Side-chain changes in a nanobody modelled against a Mumia NTF2 family protein

The target is a nuclear transport factor 2 (NTF2) family protein from Mumia. The site combines one face of a helix with neighbouring strands, loops and the C-terminal tail.

Target sequence: MTQSTATSYDTLLSDYLAFWNETDADLRATIAERTFAPGVTYVDPQAEVSGREALSELVGAVHQQLPGARFSPGDLVDGHHDVLRFTWNLGPEGAPDTIVGADVALLTPEGRMSHIVGFIDRAPRA

Starting nanobody: QVQLVETGGGLVQPGGSLRLSCTASGFTIKFLNATWYRQAPGKQRELVAVIRSKDGSTNYTDSVRGRFTISRDNTKNMVYLQMNSLKPEDTAVYYCNVGFQLSWGQGTQVTVSS

A model of the two together, with the target as the first chain:
């Protein structure tokens, strides 16, 4: 495992999940400034956005759709060079792993996420 | 309350047209992809059409390409499916999906019959 010179992978994941869990748009914007490159790109099966503001608005829409749900870290955090991959859970207090996913993030030299690609590994089936 | 409600189904003769609507309440659809699915009796649910939030690009399953058009109106928080040249094999319950749906709604029944 290769450590970055500025920020640990665990700290990056913590900031990323704090961003996704913050329902206050002003506080979420503050977290975004330390976490993402200004031109960050984000794609998952349900959405594709660019820029800190659009990503913050997407997070707001997800909280509207899934009120009370929270993101939590999964079992994997791994990285090398300027690449970070990790797993996460999303769900309400009684079922925190209702949705399970994995993301890969590319990092800038300053340790901010510049490109994020997400996958859903498990979700409730209708 | 978070809801997706499908409407606009009905009984129509072969060659006819219907327009389905999906009304979202309690969340904004602006940044989310939208998909129509259908399920015929005794069949698995199948994807019909998708419209992406990024650029409004669309894709269709082969059996409906050229006959169905998916569209969205983000200001009204709605997704539509225009179905033209309907065939008996289009008979199904049609379901809308937008973003992270944990369960299916009731859907809207489309029946194409003489």
């Amino acid at each position: 495992m290769t450590q970055s010179t500025a920020t640990s992978y665990d700290t990056l994941l913590s900031d990323y999940l704090a961003f996704w869990n913050e329902t206050d748009a002003d506080l979420r914007a503050t977290i975004a400034e330390r976490t993402f490159a200004p031109g960050v790109t984000y794609v998952d099966p349900q959405a594709e956005v660019s820029g800190r503001e659009a990503l913050s608005e997407l997070v707001g829409a997800v909280h509207q759709q899934l009120p009370g749900a929270r993101f939590s870290p999964g079992d994997l955090v791994d990285g090398h060079h300027d690449v970070l991959r990790f797993t996460w859970n999303l769900g309400p207090e009684g079922a925190p792993d209702t949705i399970v996913g994995a993301d890969v993030a590319l990092l800038t030299p300053e340790g901010r996420m510049s490109h994020i690609v997400g996958f859903i590994d498990r979700a409730p089936r209708a | 309350q978070v809801q997706l409600v499908e409407t606009g189904g009905g009984l129509v003769q072969p060659g006819g047209s219907l327009r389905l609507s999906c009304t979202a309440s309690g969340f904004t659809i602006k940044f989310l992809n939208a998909t129509w699915y259908r399920q015929a009796p005794g069949k698995q649910r199948e994807l019909v059409a998708v419209i992406r939030s990024k650029d409004g690009s669309t894709n269709y399953t082969d059996s409906v390409r050229g006959r169905f058009t998916i569209s969205r109106d983000n200001t009204k928080n709605m997704v539509y499916l225009q179905m033209n040249s309907l065939k008996p094999e289009d008979t199904a319950v049609y379901y809308c999906n937008v973003g992270f749906q944990l369960s299916w709604g009731q859907g809207t029944q489309v029946t194409v019959s003489s």

Every structure and outcome described here is computed, not measured. Numbering runs sequentially along each chain and follows no antibody scheme.

In the starting model, CDR1 lies along the target helix, with binder F27 against target Q64 and Q65, and binder F31 against target V49, E57 and L58. In CDR3, F100 sits among target Q46, V62, L66 and I120. Each mutant is made from, and compared with, the parent, meaning the best design so far. All changes are in the binder.

G26E/S53G comes out ahead of the starting design in the prediction. Position 26 in CDR1 only grazes target Q64 before and after, while position 53 in CDR2 gives up a marginal contact with target E48. The contacts do not explain the gain. This mutant becomes the parent.

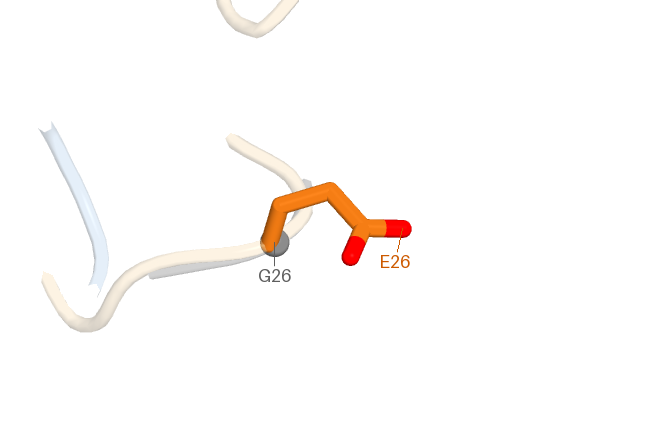
G26E, with the old side chain gray and the new one orange; target residues, blue in other close-ups, are too distant to be drawn. These views use one predicted model apiece and draw its polar contacts as dashes; some don't hold up in repeat predictions, and the text doesn't count them.

E26G/F31K falls far behind in the prediction. Position 26 remains peripheral, but where the F31 ring rests on target V49, A54 and E57, lysine makes only glancing contacts and forms no salt bridge with E57. Lost nonpolar packing is the likely cause, although the changes are not separated.

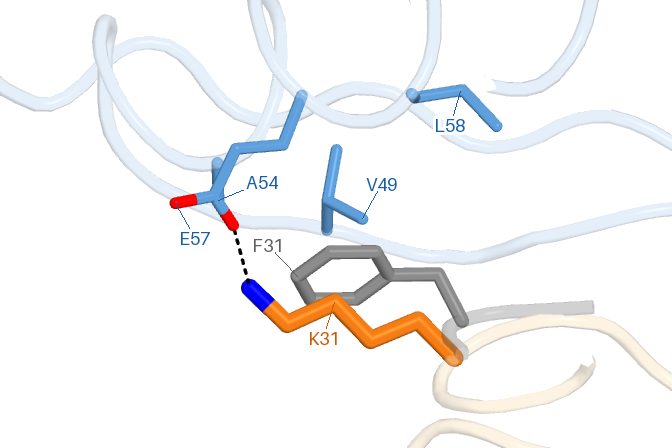
F31K beside target V49, A54, E57 and L58.

The prediction puts K30R/L32T/G99M far behind. In the parent, K30 forms a salt bridge with target E57, and L32 and G99 both lie near target Q46 and Q65. The mutant cannot be placed reliably on the target, so its contacts offer no explanation.

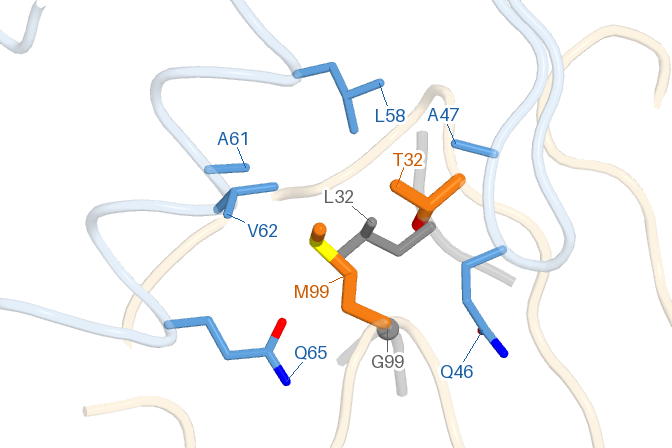
G99M and L32T with target Q46, L58, V62 and Q65.

G99A/F100Y also comes out far behind. A99 gains a backbone hydrogen bond to target Q46, and Y100 keeps the phenylalanine's contacts while adding a hydrogen bond to target D44. These apparent gains do not account for the result, and they show that extra hydrogen bonds need not improve a design.

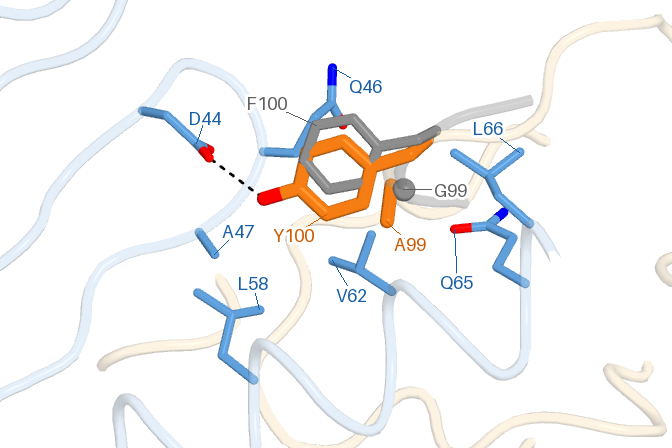
F100Y and G99A with target D44, Q46, V62 and Q65.

G99A/L102F ends up far behind the parent. L102 in CDR3 normally nestles against target L66, I99 and P124, but the mutant has no dependable modelled position. G99A is shared with the preceding mutant, which casts suspicion on it without clearing the larger ring at 102.

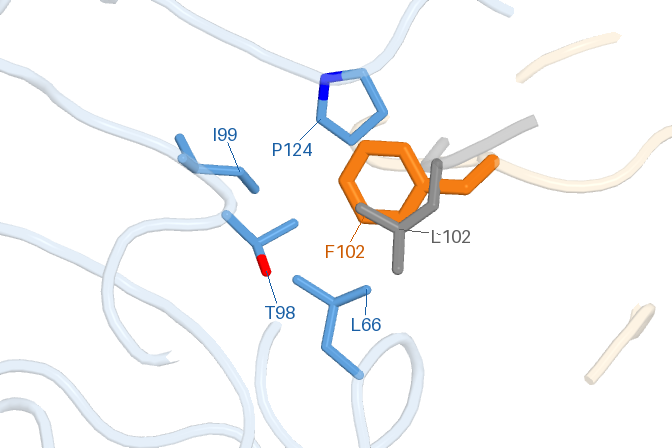
L102F with target L66, T98, I99 and P124.

With L32I/V98F, the design drops far behind in the prediction. Isoleucine touches the target as lightly as leucine does, and position 98 keeps its backbone hydrogen bond to target Q65. Nearby binder F100, however, loses its own bond to Q65 and its packing against target Q46, suggesting that CDR3 has shifted.

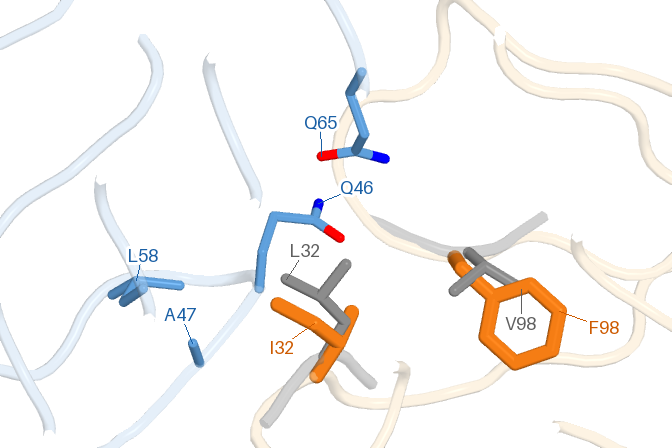
L32I and V98F with target Q46, A47, L58 and Q65.

R52H comes out about level with the parent and is not kept. The CDR2 arginine forms a salt bridge with target E48, whereas histidine makes no lasting contact. That bridge appears dispensable, perhaps because binder K54 also pairs with E48.

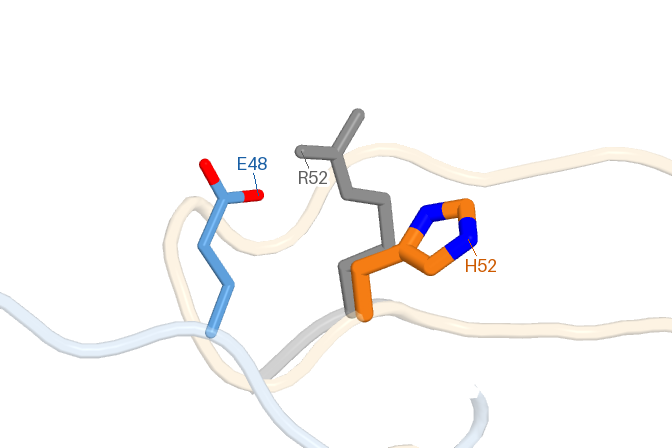
R52H and target E48.

K54S/V98P lands far behind in the prediction, and no reliable arrangement of the complex emerges. Serine cannot replace the K54 salt bridge to target E48. Proline restricts the backbone where V98 hydrogen-bonds to target Q65. Either change could be responsible.

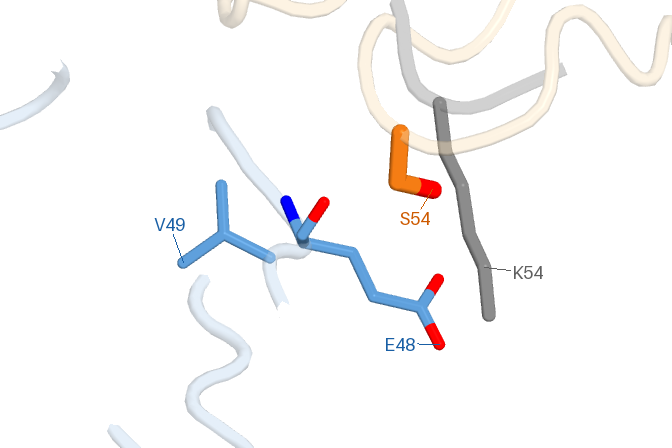
K54S with target E48 and V49.

L32F comes out ahead in the prediction. Leucine only brushes the target, whereas phenylalanine settles against L58, A61 and V62 on the target helix. The larger ring probably reaches a nonpolar patch that leucine leaves poorly covered. Binder F31 also trades its contact with target V49 for one with L58. L32F is carried forward.

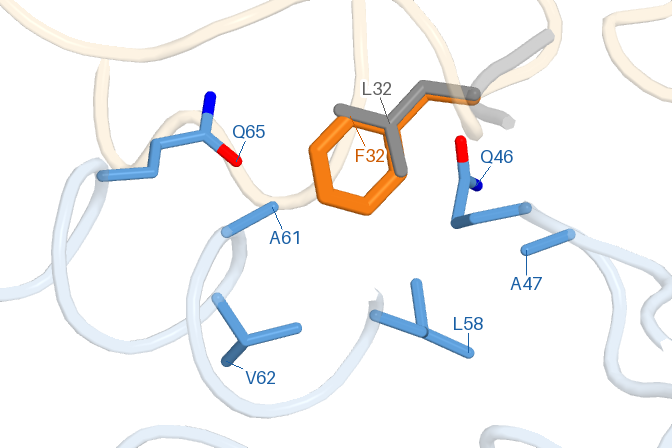
L32F with target Q46, L58, A61, V62 and Q65.

F100Y alone is roughly even with the new parent and is not retained. Tyrosine adds a hydrogen bond to target D44 but loses close contact with target L66, I99 and I120, so polar gain may offset nonpolar loss. This points to G99A as the liability in G99A/F100Y, although the parent has since changed.

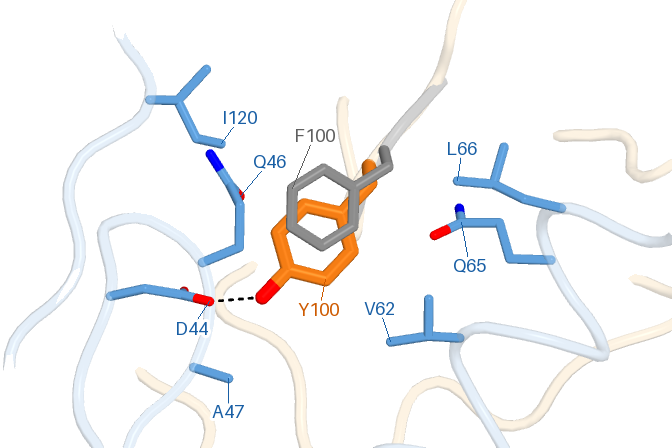
F100Y with target D44, Q46, V62, L66 and I120.

The prediction places F100N/Q101E far behind. Asparagine stays near target Q65 and L66 but gives up the ring's contacts with target Q46, V62, I99 and I120. Glutamate at 101, despite its complementary charge, loses the glutamine's hydrogen bond to target R125 and lies against A123 instead. The bond between binder T28 and target Q64 also disappears. Removing the ring plausibly matters, but its share is unresolved.

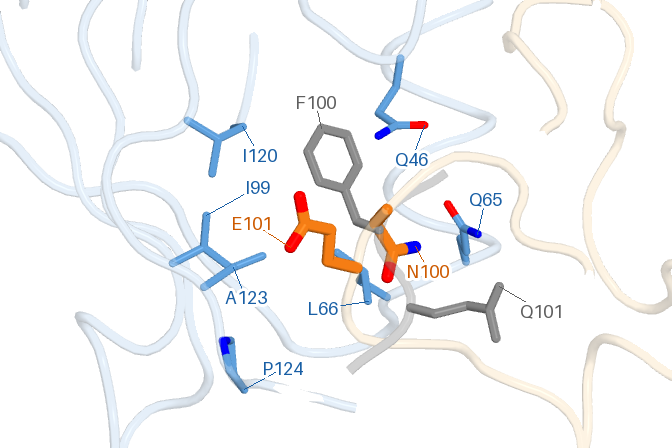
F100N and Q101E with target Q46, Q65, L66, I120 and A123.

E26G/F31L/F100Y moves ahead of the parent in the prediction. Position 26, glycine again, still only skims target Q64. L31 preserves the packing against target E57 and L58, though not A61. Y100 hydrogen-bonds to target D44 and this time keeps contact with I120, while binder V2 and L102 pick up target Q65 and T98, respectively. Since F100Y alone is neutral, the gain seems to need one or both of the other changes. All three pass into the parent.

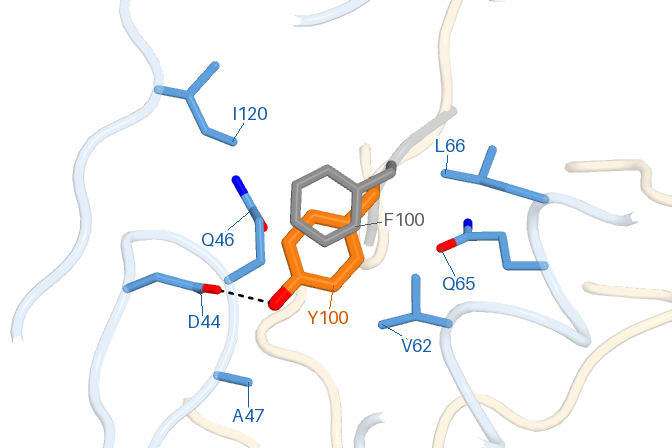
F100Y among target D44, Q46, V62, Q65 and I120.

G99Y comes out far behind. The tyrosine leans on target Q65, but binder V98 loses its backbone hydrogen bond to that residue, and binder F32 and L102 lose contact with target V62 and T98, respectively. Every mutant replacing G99, whether with alanine, methionine or tyrosine, fares poorly, suggesting that the loop needs glycine's small size or backbone freedom.

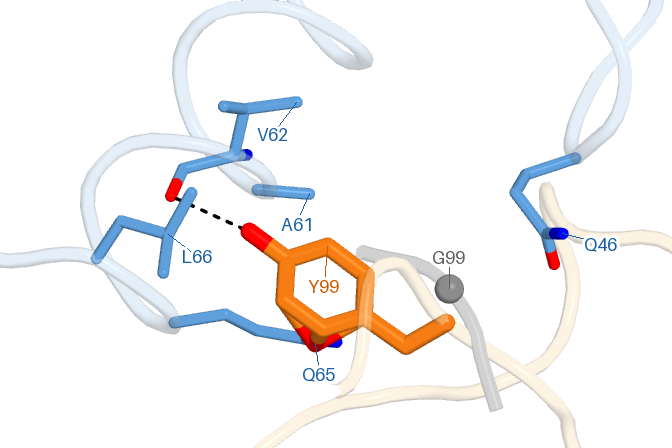
G99Y with target Q46, A61, V62, Q65 and L66.

G26T/F32H trails the parent by a wide margin in the prediction. Threonine is as peripheral as glycine at 26, but histidine retains only faint contacts where F32 covers target L58, A61, V62 and Q65. A smaller, more polar ring probably suits this largely nonpolar face poorly, though G26T may contribute.

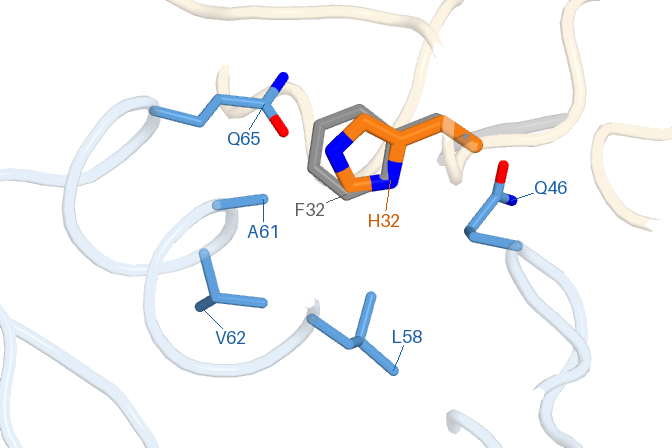
F32H with target L58, A61, V62 and Q65.

For F27N/N97Q, the predicted result is far behind the parent. Asparagine scarcely reaches target Q64 and Q65, against which the F27 ring lies. Q97 still touches target R125 but lacks the hydrogen bond made by N97. Binder Y100 and W104 also lose target I120 and A126, respectively. Both changes remove interactions, so neither can be singled out.

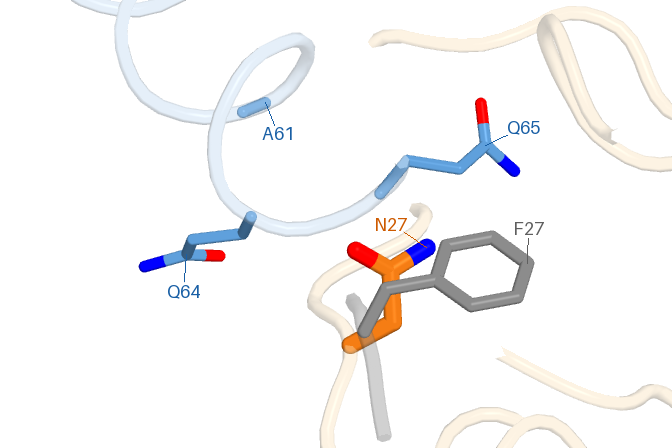
F27N with target A61, Q64 and Q65.

F27Y/L31Q comes out behind in the prediction. Both positions keep their packing and add hydrogen bonds, Y27 to target Q65 and Q31 to the backbone of target A54 and L58. The contacts with target I120 and A126 are again lost. The new bonds may not repay those losses and the cost of taking polar groups out of water.

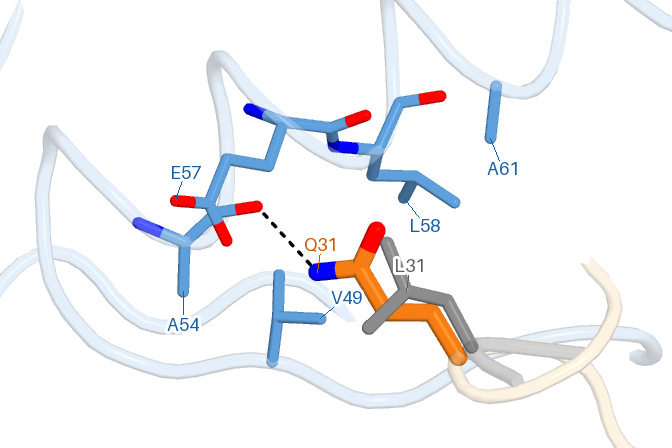
L31Q with target A54, E57 and L58.

T28R/L31P/Y100S falls far behind. R28 keeps the backbone hydrogen bond to target Q64, and P31 exchanges target E57 for A61 while staying on L58. Serine at 100 retains only the backbone bond to target Q65, abandoning D44, Q46, V62 and I120. The vacated ring site is a likely cause, although proline could also distort CDR1.

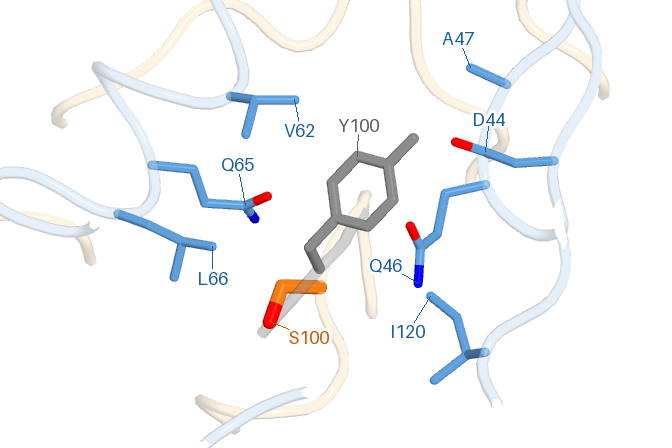
Y100S with target D44, Q46, V62, Q65 and I120.

The prediction leaves L31H/N33D about level, and the parent stands. Histidine keeps the leucine's contacts, extends to target V49 and A54, and hydrogen-bonds to E57. Aspartate preserves the backbone pairing with target Q46 but lacks the side-chain donor that N33 offers to the backbone of target P45. Gains and losses may cancel.

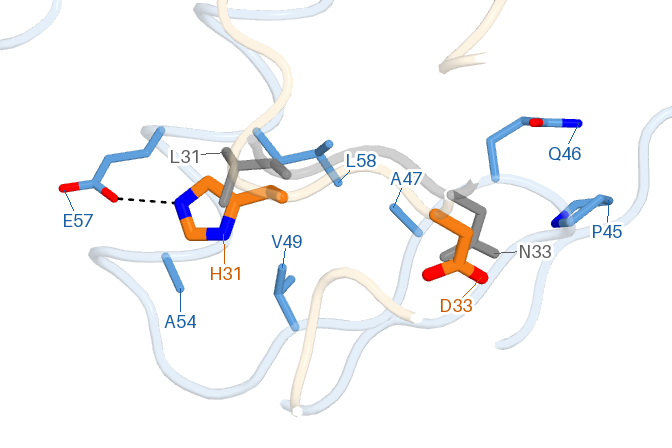
L31H and N33D with target P45, Q46, V49, A54, E57 and L58.

N97G comes out about even with the parent and is not adopted. Glycine gives up the hydrogen bond and close packing with target R125, so these seem to contribute little. Loss of that bond is therefore unlikely to explain F27N/N97Q, leaving the missing F27 ring or the bulkier glutamine as candidates.

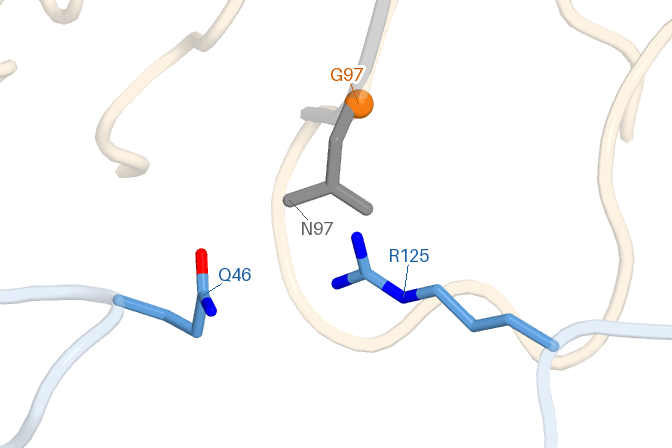
N97G with target Q46 and R125.

The best design overall carries F31L/L32F/S53G/F100Y, with position 26 back at its original glycine. It comes out far ahead of the starting nanobody in the prediction, and its interface is modelled with confidence.

Final sequence: QVQLVETGGGLVQPGGSLRLSCTASGFTIKLFNATWYRQAPGKQRELVAVIRGKDGSTNYTDSVRGRFTISRDNTKNMVYLQMNSLKPEDTAVYYCNVGYQLSWGQGTQVTVSS

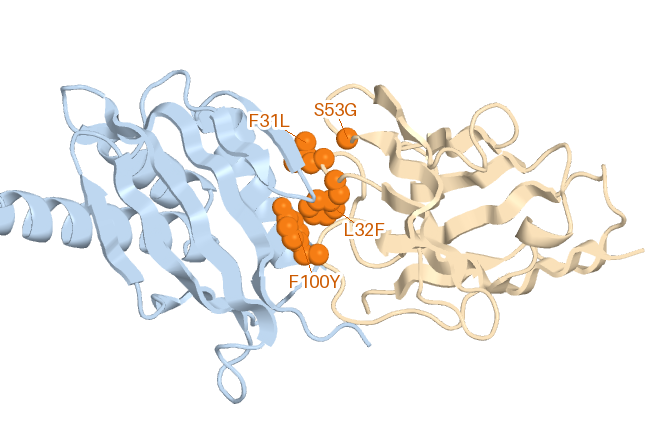
The final complex, with the target pale blue, the binder pale orange and side chains that differ from the start as orange spheres.

The predictions favor a binder that covers the target helix and the adjoining surface with large, mostly nonpolar side chains. The clearest preference is for phenylalanine at binder position 32, over target L58, A61 and V62. Position 100 does best with an aromatic ring against target Q46, V62 and I120, either phenylalanine or a tyrosine that also reaches D44. Position 31 suits a side chain that lies closely against target E57 and L58, as leucine, phenylalanine and histidine do. Binder F27 and L102 flank these contacts, and K30 and K54 pair with target E57 and E48, although none of these four is changed in isolation.

The predictions also favor keeping glycine at 99 and preserving the backbone hydrogen bonds from binder positions 28, 98 and 100 to target Q64 and Q65. The side-chain contacts of binder R52 and N97 appear optional. Bulk at 99 is best avoided, as are, on the evidence of combined changes, small polar residues at 27 or 100, polar residues at 32, lysine at 31, proline at 31 or 98, and hydrogen bonds gained at the expense of packing.